The starting design was a nanobody set against the putative uridine kinase C227.14 of Schizosaccharomyces pombe, on a patch of helix, strand and loop. Every structure and binding outcome described here was predicted by computation, and none was measured in an experiment.

Target sequence: MALQVDAPDVSSYDELYNRAVELLKHQQRVLIGLAGGPGSGKSTLCAILAKAWNERFGSEIVKIIPMDGFHYSLEELDRFDNPEKARALRGAEWTFDADLFYSLVRLMKKITDRELYAPSFDHAIGDPVVDDICVEPKNRILIFEGNYLLLNKPPWSDACKLYDIKAYLPVEHSVARARVAHRHLVSGLCATEEEAIERTDRNDMINLTFVEKNMVTPDIVLQQLRLKTVKTSSL

Starting nanobody: QWQLVESGGGLVQAGGSLRLSCTASGFTFKRYYMGWYRQTAGNEREWVAWITFNGKTIYADSVKGRFTISRDNAKNTVYLQMNSLKPEDTAVYYCAAIPEPSGDWDHWGQGTPVTVSS

Predicted structure:
């Protein structure tokens, strides 16, 4: 008897895949801006899509560039006019180095024939790691993912002119709230469930609402990731 | 209006060294990769070296181990240290911001000529 397990149903994202592949017939690199507010599940979705699409292609054609590498460092936040507020509200749009992000998007769009580098974010350290992500010519589909990628405010809105595909992953507020509060507890950012919920309401849910009210029109509105039952193959 | 001004070129014997400088203005220097290109008469500009905004370096095979690119963000300046120079390195050397700040890839400075005699 074959084993049956639940697996991500990636077929719901075939429209996005097919549009990207069609563009690859005419250009060396395709940039996807994939936005969703806090708790939308965008990072998990991108990781699942990259794995599935890279397996389908037989090479690392997809590279993910998370926006979280573009946080101002804790040292930089300490130079703000109100450092306590900046640290407390980390994750708000103005706590990211949007100009550096835009410069990188311009670079990745233009230069496709050599290695380029993007920062990552180290959750154990709680700070960015410079030049940690290597983008190579073989990475022909770049997925930028983050809260503010489709924000209708310069320079985020200027970056939108460079994405070949603008994708948005909506989330119900009650689902987002529960996911974010759980993440704060598990990550150790908050010590108690009550603290995690309070922080979520004061910061992350405000950021989610800000994104929803201030975004450019996406090209594709994505569905939340669903599971389907599949049969396992022999090892 | 952005500008790039190259300097430090000259005449040098094979095996010698030169240090080129390029001073930038009119754009936020630290947010760009910087690079050096070179051009001989009748040929297209050839990429030589890039440096990321955080100091990681990338070189053309023809100059690896001989040339070193560096930058000083406080002075808006990029450098090219050229060692073990060969007659084949004779060219006009240009610096560049990557991507080009105005999006206009046909804007170059006058460059700085380097002649390596045998």
């Amino acid at each position: 008897m074959a084993l049956q397990v639940d697996a991500p149903d990636v077929s719901s994202y075939d429209e996005l895949y097919n549009r990207a592949v069609e563009l690859l017939k005419h250009q060396q690199r395709v940039l996807i801006g994939l936005a969703g507010g806090p708790g939308s599940g965008k990072s998990t979705l991108c990781a699942i899509l990259a794995k599935a699409w890279n397996e389908r292609f037989g090479s690392e054609i997809v590279k993910i560039i998370p926006m979280d590498g573009f946080h101002y460092s804790l040292e930089e936040l300490d130079r703000f006019d109100n450092p306590e507020k900046a640290r407390a509200l980390r994750g708000a749009e103005w706590t990211f180095d949007a100009d550096l992000f835009y410069s990188l998007v311009r670079l990745m769009k233009k230069i496709t024939d050599r290695e380029l580098y993007a920062p990552s974010f180290d959750h154990a350290i709680g700070d960015p790691v410079v030049d940690d992500i290597c983008v190579e010519p073989k990475n022909r589909i770049l997925i930028f993912e983050g809260n503010y990628l489709l924000l209708n405010k310069p320079p985020w809105s200027d970056a939108c002119k460079l994405y070949d595909i603008k994708a948005y992953l909506p989330v119900e507020h009650s689902v987002a709230r529960a996911r974010v509060a759980h993440r704060h507890l598990v990550s150790g950012l908050c010590a108690t469930e009550e603290e995690a919920i309070e922080r979520t309401d004061r910061n992350d849910m405000i950021n989610l609402t800000f994104v929803e009210k201030n975004m450019v029109t996406p090209d594709i509105v994505l569905q939340q990731l669903r599971l389907k039952t599949v049969k396992t193959s022999s090892l | 209006q952005w500008q790039l001004v190259e300097s430090g070129g000259g005449l040098v014997q094979a095996g010698g060294s030169l240090r080129l400088s390029c001073t930038a203005s009119g754009f936020t220097f630290k947010r760009y990769y910087m690079g050096w290109y070179r051009q001989t008469a009748g040929n297209e500009r050839e990429w030589v070296a890039w440096i990321t905004f955080n100091g990681k370096t990338i070189y053309a095979d023809s100059v690896k181990g001989r040339f070193t690119i560096s930058r000083d963000n406080a002075k808006n300046t990029v450098y090219l240290q050229m060692n073990s120079l060969k007659p084949e390195d004779t060219a006009v050397y240009y610096c560049a911001a990557i991507p080009e700040p105005s999006g206009d890839w046909d804007h170059w400075g006058q460059g700085t000529p380097v002649t390596v005699s045998s």

Residues are numbered sequentially along each chain, not by an antibody scheme. In the binder's CDR1, Arg31 formed a salt bridge with target Asp97, while Tyr33 lay against Leu107 and Leu116 and hydrogen-bonded to the backbone of Tyr117. CDR2 covered the target's strand and nearby loops, with binder Phe53 reaching the helical Leu100 and Leu104. CDR3 rested along target Arg106, Leu107 and Lys110, and framework Trp47 met target Arg114.

## Step 1: Trp50 to Phe

Trp50 in CDR2, which lay against target Ile111, Arg114 and Leu116, was changed to Phe. The variant was predicted to bind far more tightly and became the working design. Phe kept the same neighbours, and binder Arg31 gained a contact with target Leu100. The smaller ring may have fitted this largely nonpolar patch with less crowding, letting the rest of the binder settle.

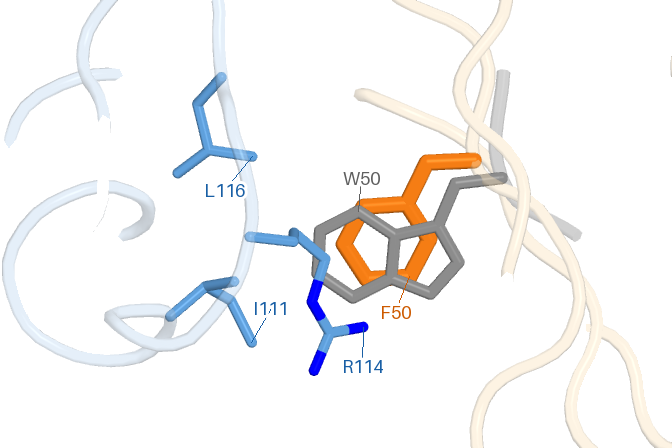
Trp50 to Phe, with the old side chain in gray, the new one in orange, and target Ile111, Arg114 and Leu116 in blue. Only one of the repeated predictions is pictured each time, with dashes for its possible hydrogen bonds; the text follows the consensus of the predictions, so the two can differ.

## Step 2: Ile58 to Met

Met replaced Ile58, a CDR2 residue resting on target Glu115 and Tyr117. Computed binding went down sharply, and Ile was retained. The variant could not be placed reliably on the target, so its contacts were unknown. A compact, branched side chain may have supported this edge of the interface better than a long, flexible one.

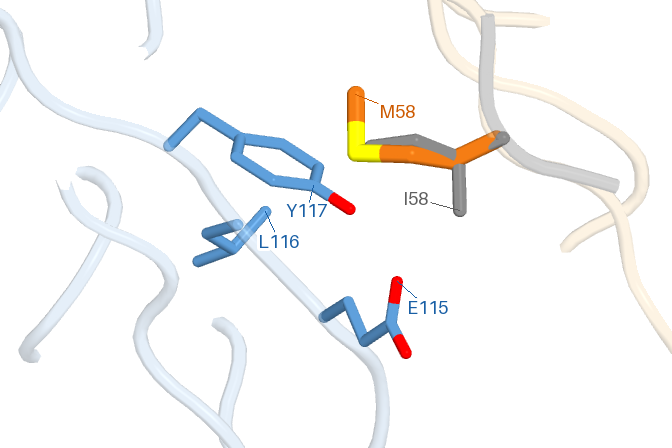
Ile58 to Met, shown with target Glu115, Leu116 and Tyr117.

## Step 3: Pro101 to Arg

Pro101 in CDR3 only grazed target Arg106. Changing it to Arg was predicted to weaken binding greatly, and the edit was dropped. No dependable binding arrangement emerged. Proline may have mattered for shaping the loop, and a new positive charge near target Arg106 could also have been unfavorable.

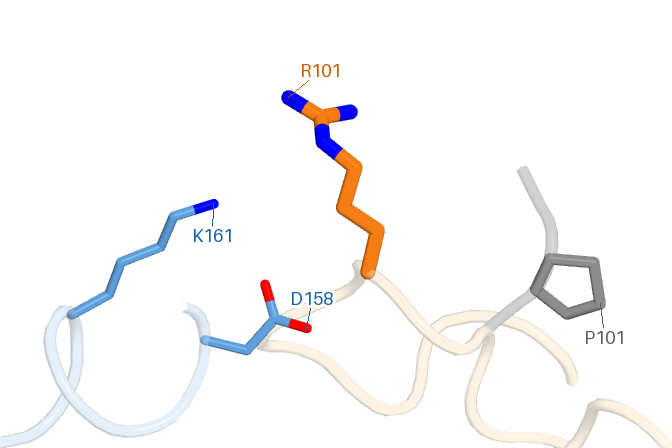
Pro101 to Arg, with the binders superimposed and target Asp158 and Lys161 drawn.

## Step 4: Asn54 to Val

Asn54 in CDR2, in contact with Val130 on a target loop, became Val. The result was expected to be a much weaker binder, so the working design stood. Its position on the target was uncertain. Although two valines might seem a good match, a side chain that branches close to the backbone often suits tight turns poorly, and it may have strained this loop.

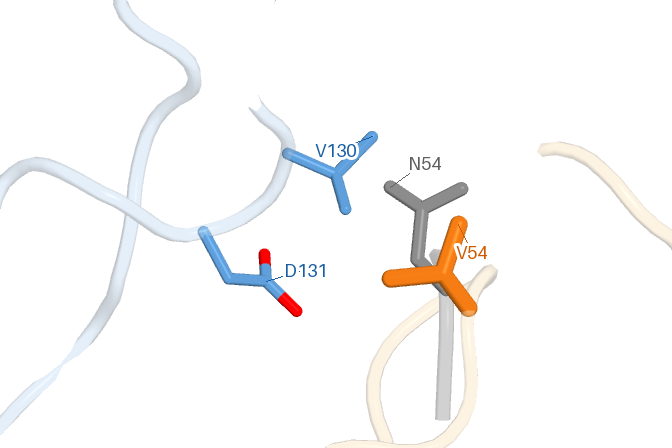
Asn54 to Val, shown with target Val130 and Asp131.

## Step 5: Glu100 to Phe

Glu100 in CDR3, whose backbone hydrogen-bonded to target Arg106, was exchanged for Phe. The modelled interface deteriorated severely, and Glu stayed. The prediction gave no trustworthy placement for the variant. Possibly the negative charge had complemented the basic stretch around target Arg106 and Lys110, where a bulky, neutral ring was a poor substitute.

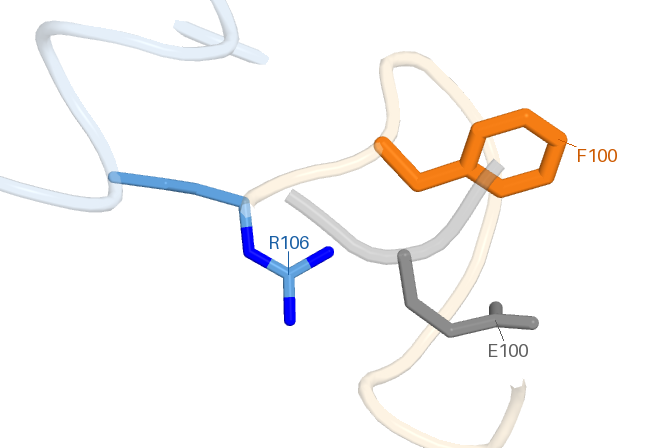
Glu100 to Phe, with the binders superimposed and target Arg106 drawn.

## Step 6: Lys56 to Phe

Lys56 in CDR2 lay along target Tyr117 and Asp131. With Phe in its place, the nanobody was predicted to bind far more weakly, and the edit was set aside. Phe touched the same residues, while binder Phe53 gained contact with target Ser103 and the backbone of binder Pro101 bonded to target Arg106. These contacts did not explain the loss, but the acidic Asp131 probably favored a charged or polar neighbour over a hydrocarbon ring.

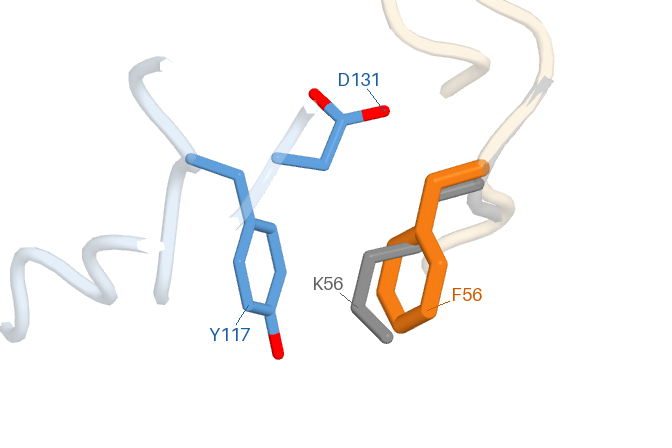
Lys56 to Phe, shown with target Tyr117 and Asp131.

## Step 7: Asn54 to Gly

Asn54, the binder's contact with target Val130, was next reduced to Gly. Computed binding went up, and the edit joined Phe50 in the working design. Gly only brushed target Val130 and Asp131, so added packing was an unlikely cause. Taken with the Val result, this suggested that the position needed backbone freedom or little bulk, both of which glycine supplies.

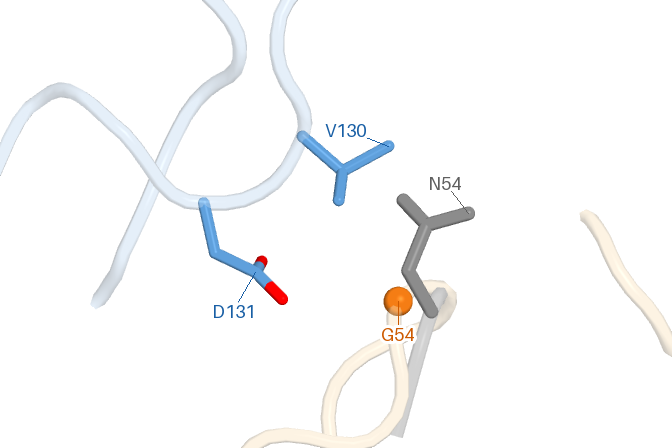
Asn54 to Gly, shown with target Val130 and Asp131.

## Step 8: Lys30 to Leu

Leu was substituted for Lys30, a CDR1 residue in marginal contact with target Glu76. Predicted binding was essentially unchanged, and the edit was not carried forward. Leu found no lasting partner, though the backbone of binder Lys56 gained a hydrogen bond to target Asp131. The charge of Lys30 had apparently contributed little from where it sat.

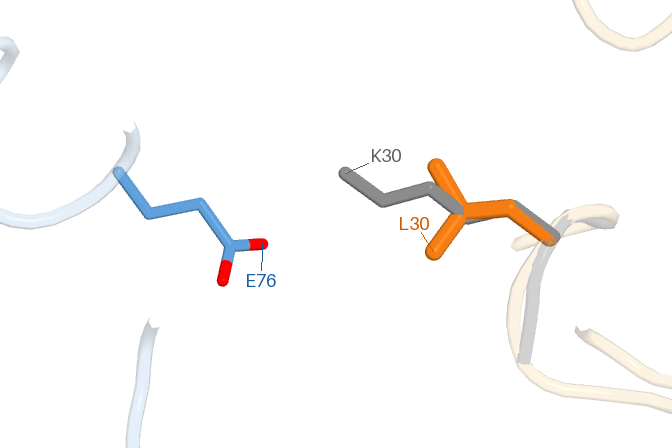
Lys30 to Leu, shown with target Glu76.

## Step 9: Thr52 to Asn

Thr52 in CDR2 nestled against target Tyr117 and Asp131 and hydrogen-bonded to the latter. Its replacement by Asn was predicted to weaken binding by a wide margin, and Thr was kept. The resulting complex was too uncertain to interpret. Asn can also donate hydrogen bonds, but its longer reach and different shape probably did not fit the space that held the threonine hydroxyl.

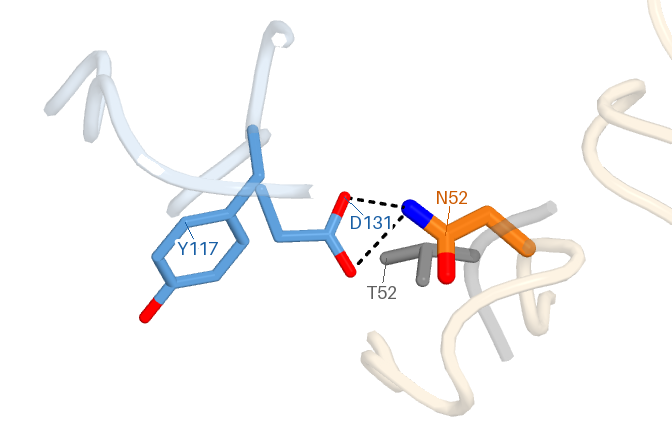
Thr52 to Asn, shown with target Tyr117 and Asp131.

## Step 10: Lys30 to Ala

Binder Lys30, still just within reach of target Glu76, was shortened to Ala. This variant was expected to be a weaker binder and was discarded. Ala made no stable contact with the target. Around target Asp131, binder Gly54 gained a backbone hydrogen bond while Thr52 lost its packing. Since Leu had been tolerated, side-chain size may have mattered at position 30, although the contacts did not show why.

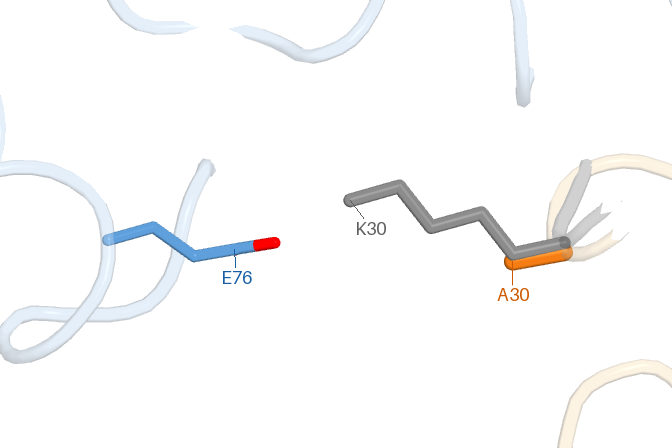
Lys30 to Ala, shown with target Glu76.

## Step 11: Lys30 to Arg

The same Lys30, with its glancing approach to target Glu76, was changed to Arg. The modelled interface improved slightly, and Arg30 entered the working design. It formed salt bridges with target Glu76 and Asp97, and neighbouring Arg31 gained a hydrogen bond to target Tyr72. The longer side chain and broad guanidinium group probably engaged acidic groups that lysine had scarcely reached.

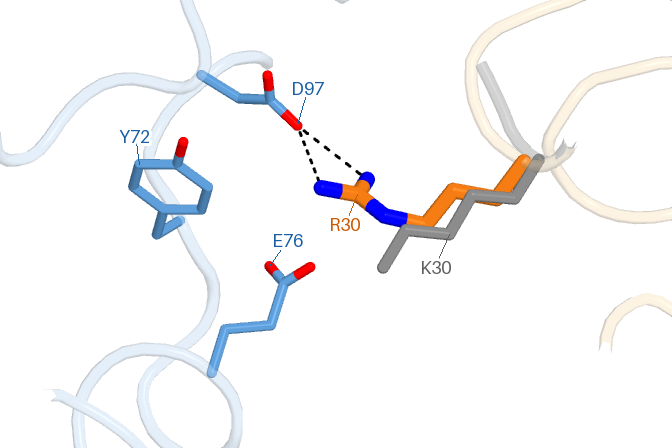
Lys30 to Arg, shown with target Tyr72, Glu76 and Asp97.

## Step 12: Glu100 to Tyr

Tyr took the place of binder Glu100, which held target Arg106 through its backbone. Computed binding went down, leaving the working design as it was. The backbone bond survived, binder Pro101 and Gly103 added their own to Arg106, and binder Asp106 met target Lys110. In CDR2, however, Thr52 lost its packing against target Tyr117 and Asp131, and Ile58 lost target Glu115. The gains in CDR3 may have come at the expense of CDR2, and, as with Phe, the lost charge may have counted.

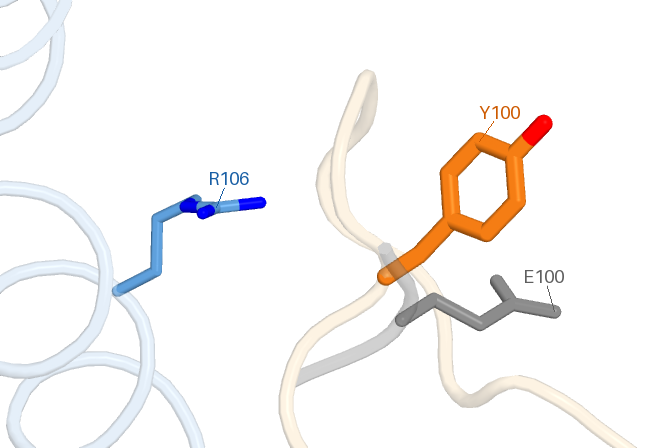
Glu100 to Tyr, shown with target Arg106.

## Step 13: Pro99 to Tyr

Pro99 in CDR3, seated on the target helix at Ser103, Arg106 and Leu107, was changed to Tyr. The variant was predicted to bind much more weakly and was not kept. Tyr made only a backbone hydrogen bond to Arg106, and the binder shifted. Its Arg30 lost the bridge to target Asp97 and approached the like-charged Arg79, while its Arg31 gained a bridge to Glu76 but lost its bond to Tyr72 and packing against Asp99. The large ring probably could not occupy proline's snug seat.

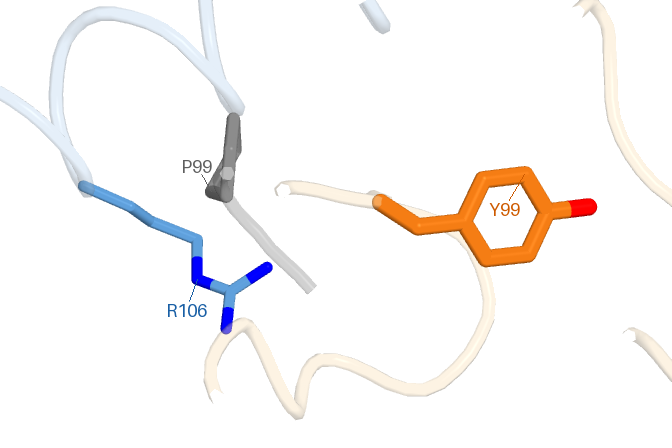
Pro99 to Tyr, with the binders superimposed and target Arg106 drawn.

## Step 14: Lys56 to His

His replaced binder Lys56, which lay against target Tyr117 and Asp131 and bonded to Asp131 through its backbone. Computed binding held about level, so Lys remained. His preserved those contacts and added a hydrogen bond to Tyr117. Elsewhere, binder Trp105 gained contact with target Lys110, but Arg31 lost its bond to target Tyr72, and Phe50 and Ile98 lost target Ile111. The contrast with Phe suggested that a ring was acceptable here if it was small and polar.

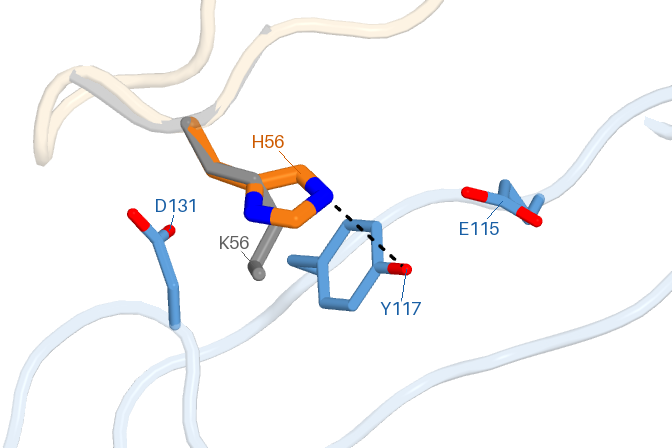
Lys56 to His, shown with target Glu115, Tyr117 and Asp131.

## The resulting design

The best design in the series was that of step 11, combining Trp50 to Phe, Asn54 to Gly and Lys30 to Arg. It was predicted to bind far more tightly than the start, and its interface was modelled with confidence.

Final sequence: QWQLVESGGGLVQAGGSLRLSCTASGFTFRRYYMGWYRQTAGNEREWVAFITFGGKTIYADSVKGRFTISRDNAKNTVYLQMNSLKPEDTAVYYCAAIPEPSGDWDHWGQGTPVTVSS

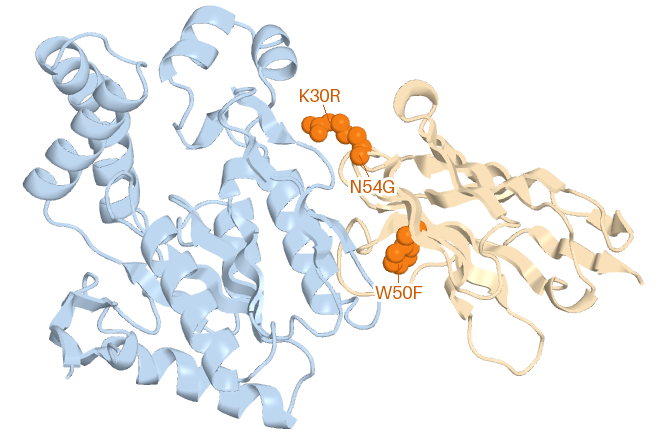
The whole final complex, with the target in pale blue, the binder in pale orange and the side chains that differ from the start as orange spheres.

The predictions favored a binder with a closely fitted nonpolar centre. Binder Tyr33, Phe50, Phe53, Ile98 and Pro99 covered target Leu100, Leu104, Leu107, Ile111 and Leu116, with Phe preferred to Trp at position 50. On one flank, binder Arg30 and Arg31 answered the acidic patch of target Glu76, Asp97 and Asp99. Around target Tyr117 and Asp131, the favored binder residues were a hydrogen-bonding Thr at 52, Gly at 54, a polar Lys or His at 56 and a branched Ile at 58. Beside target Arg106, the models favored keeping binder Pro99, Glu100 and Pro101.

In the binder, the predictions argued against aromatic rings at 99 and 100, Arg at 101, Met at 58, Phe at 56, Val at 54, Asn at 52 and Ala at 30. Extra contacts alone did not reliably raise computed binding, and fit and loop shape appeared to matter more.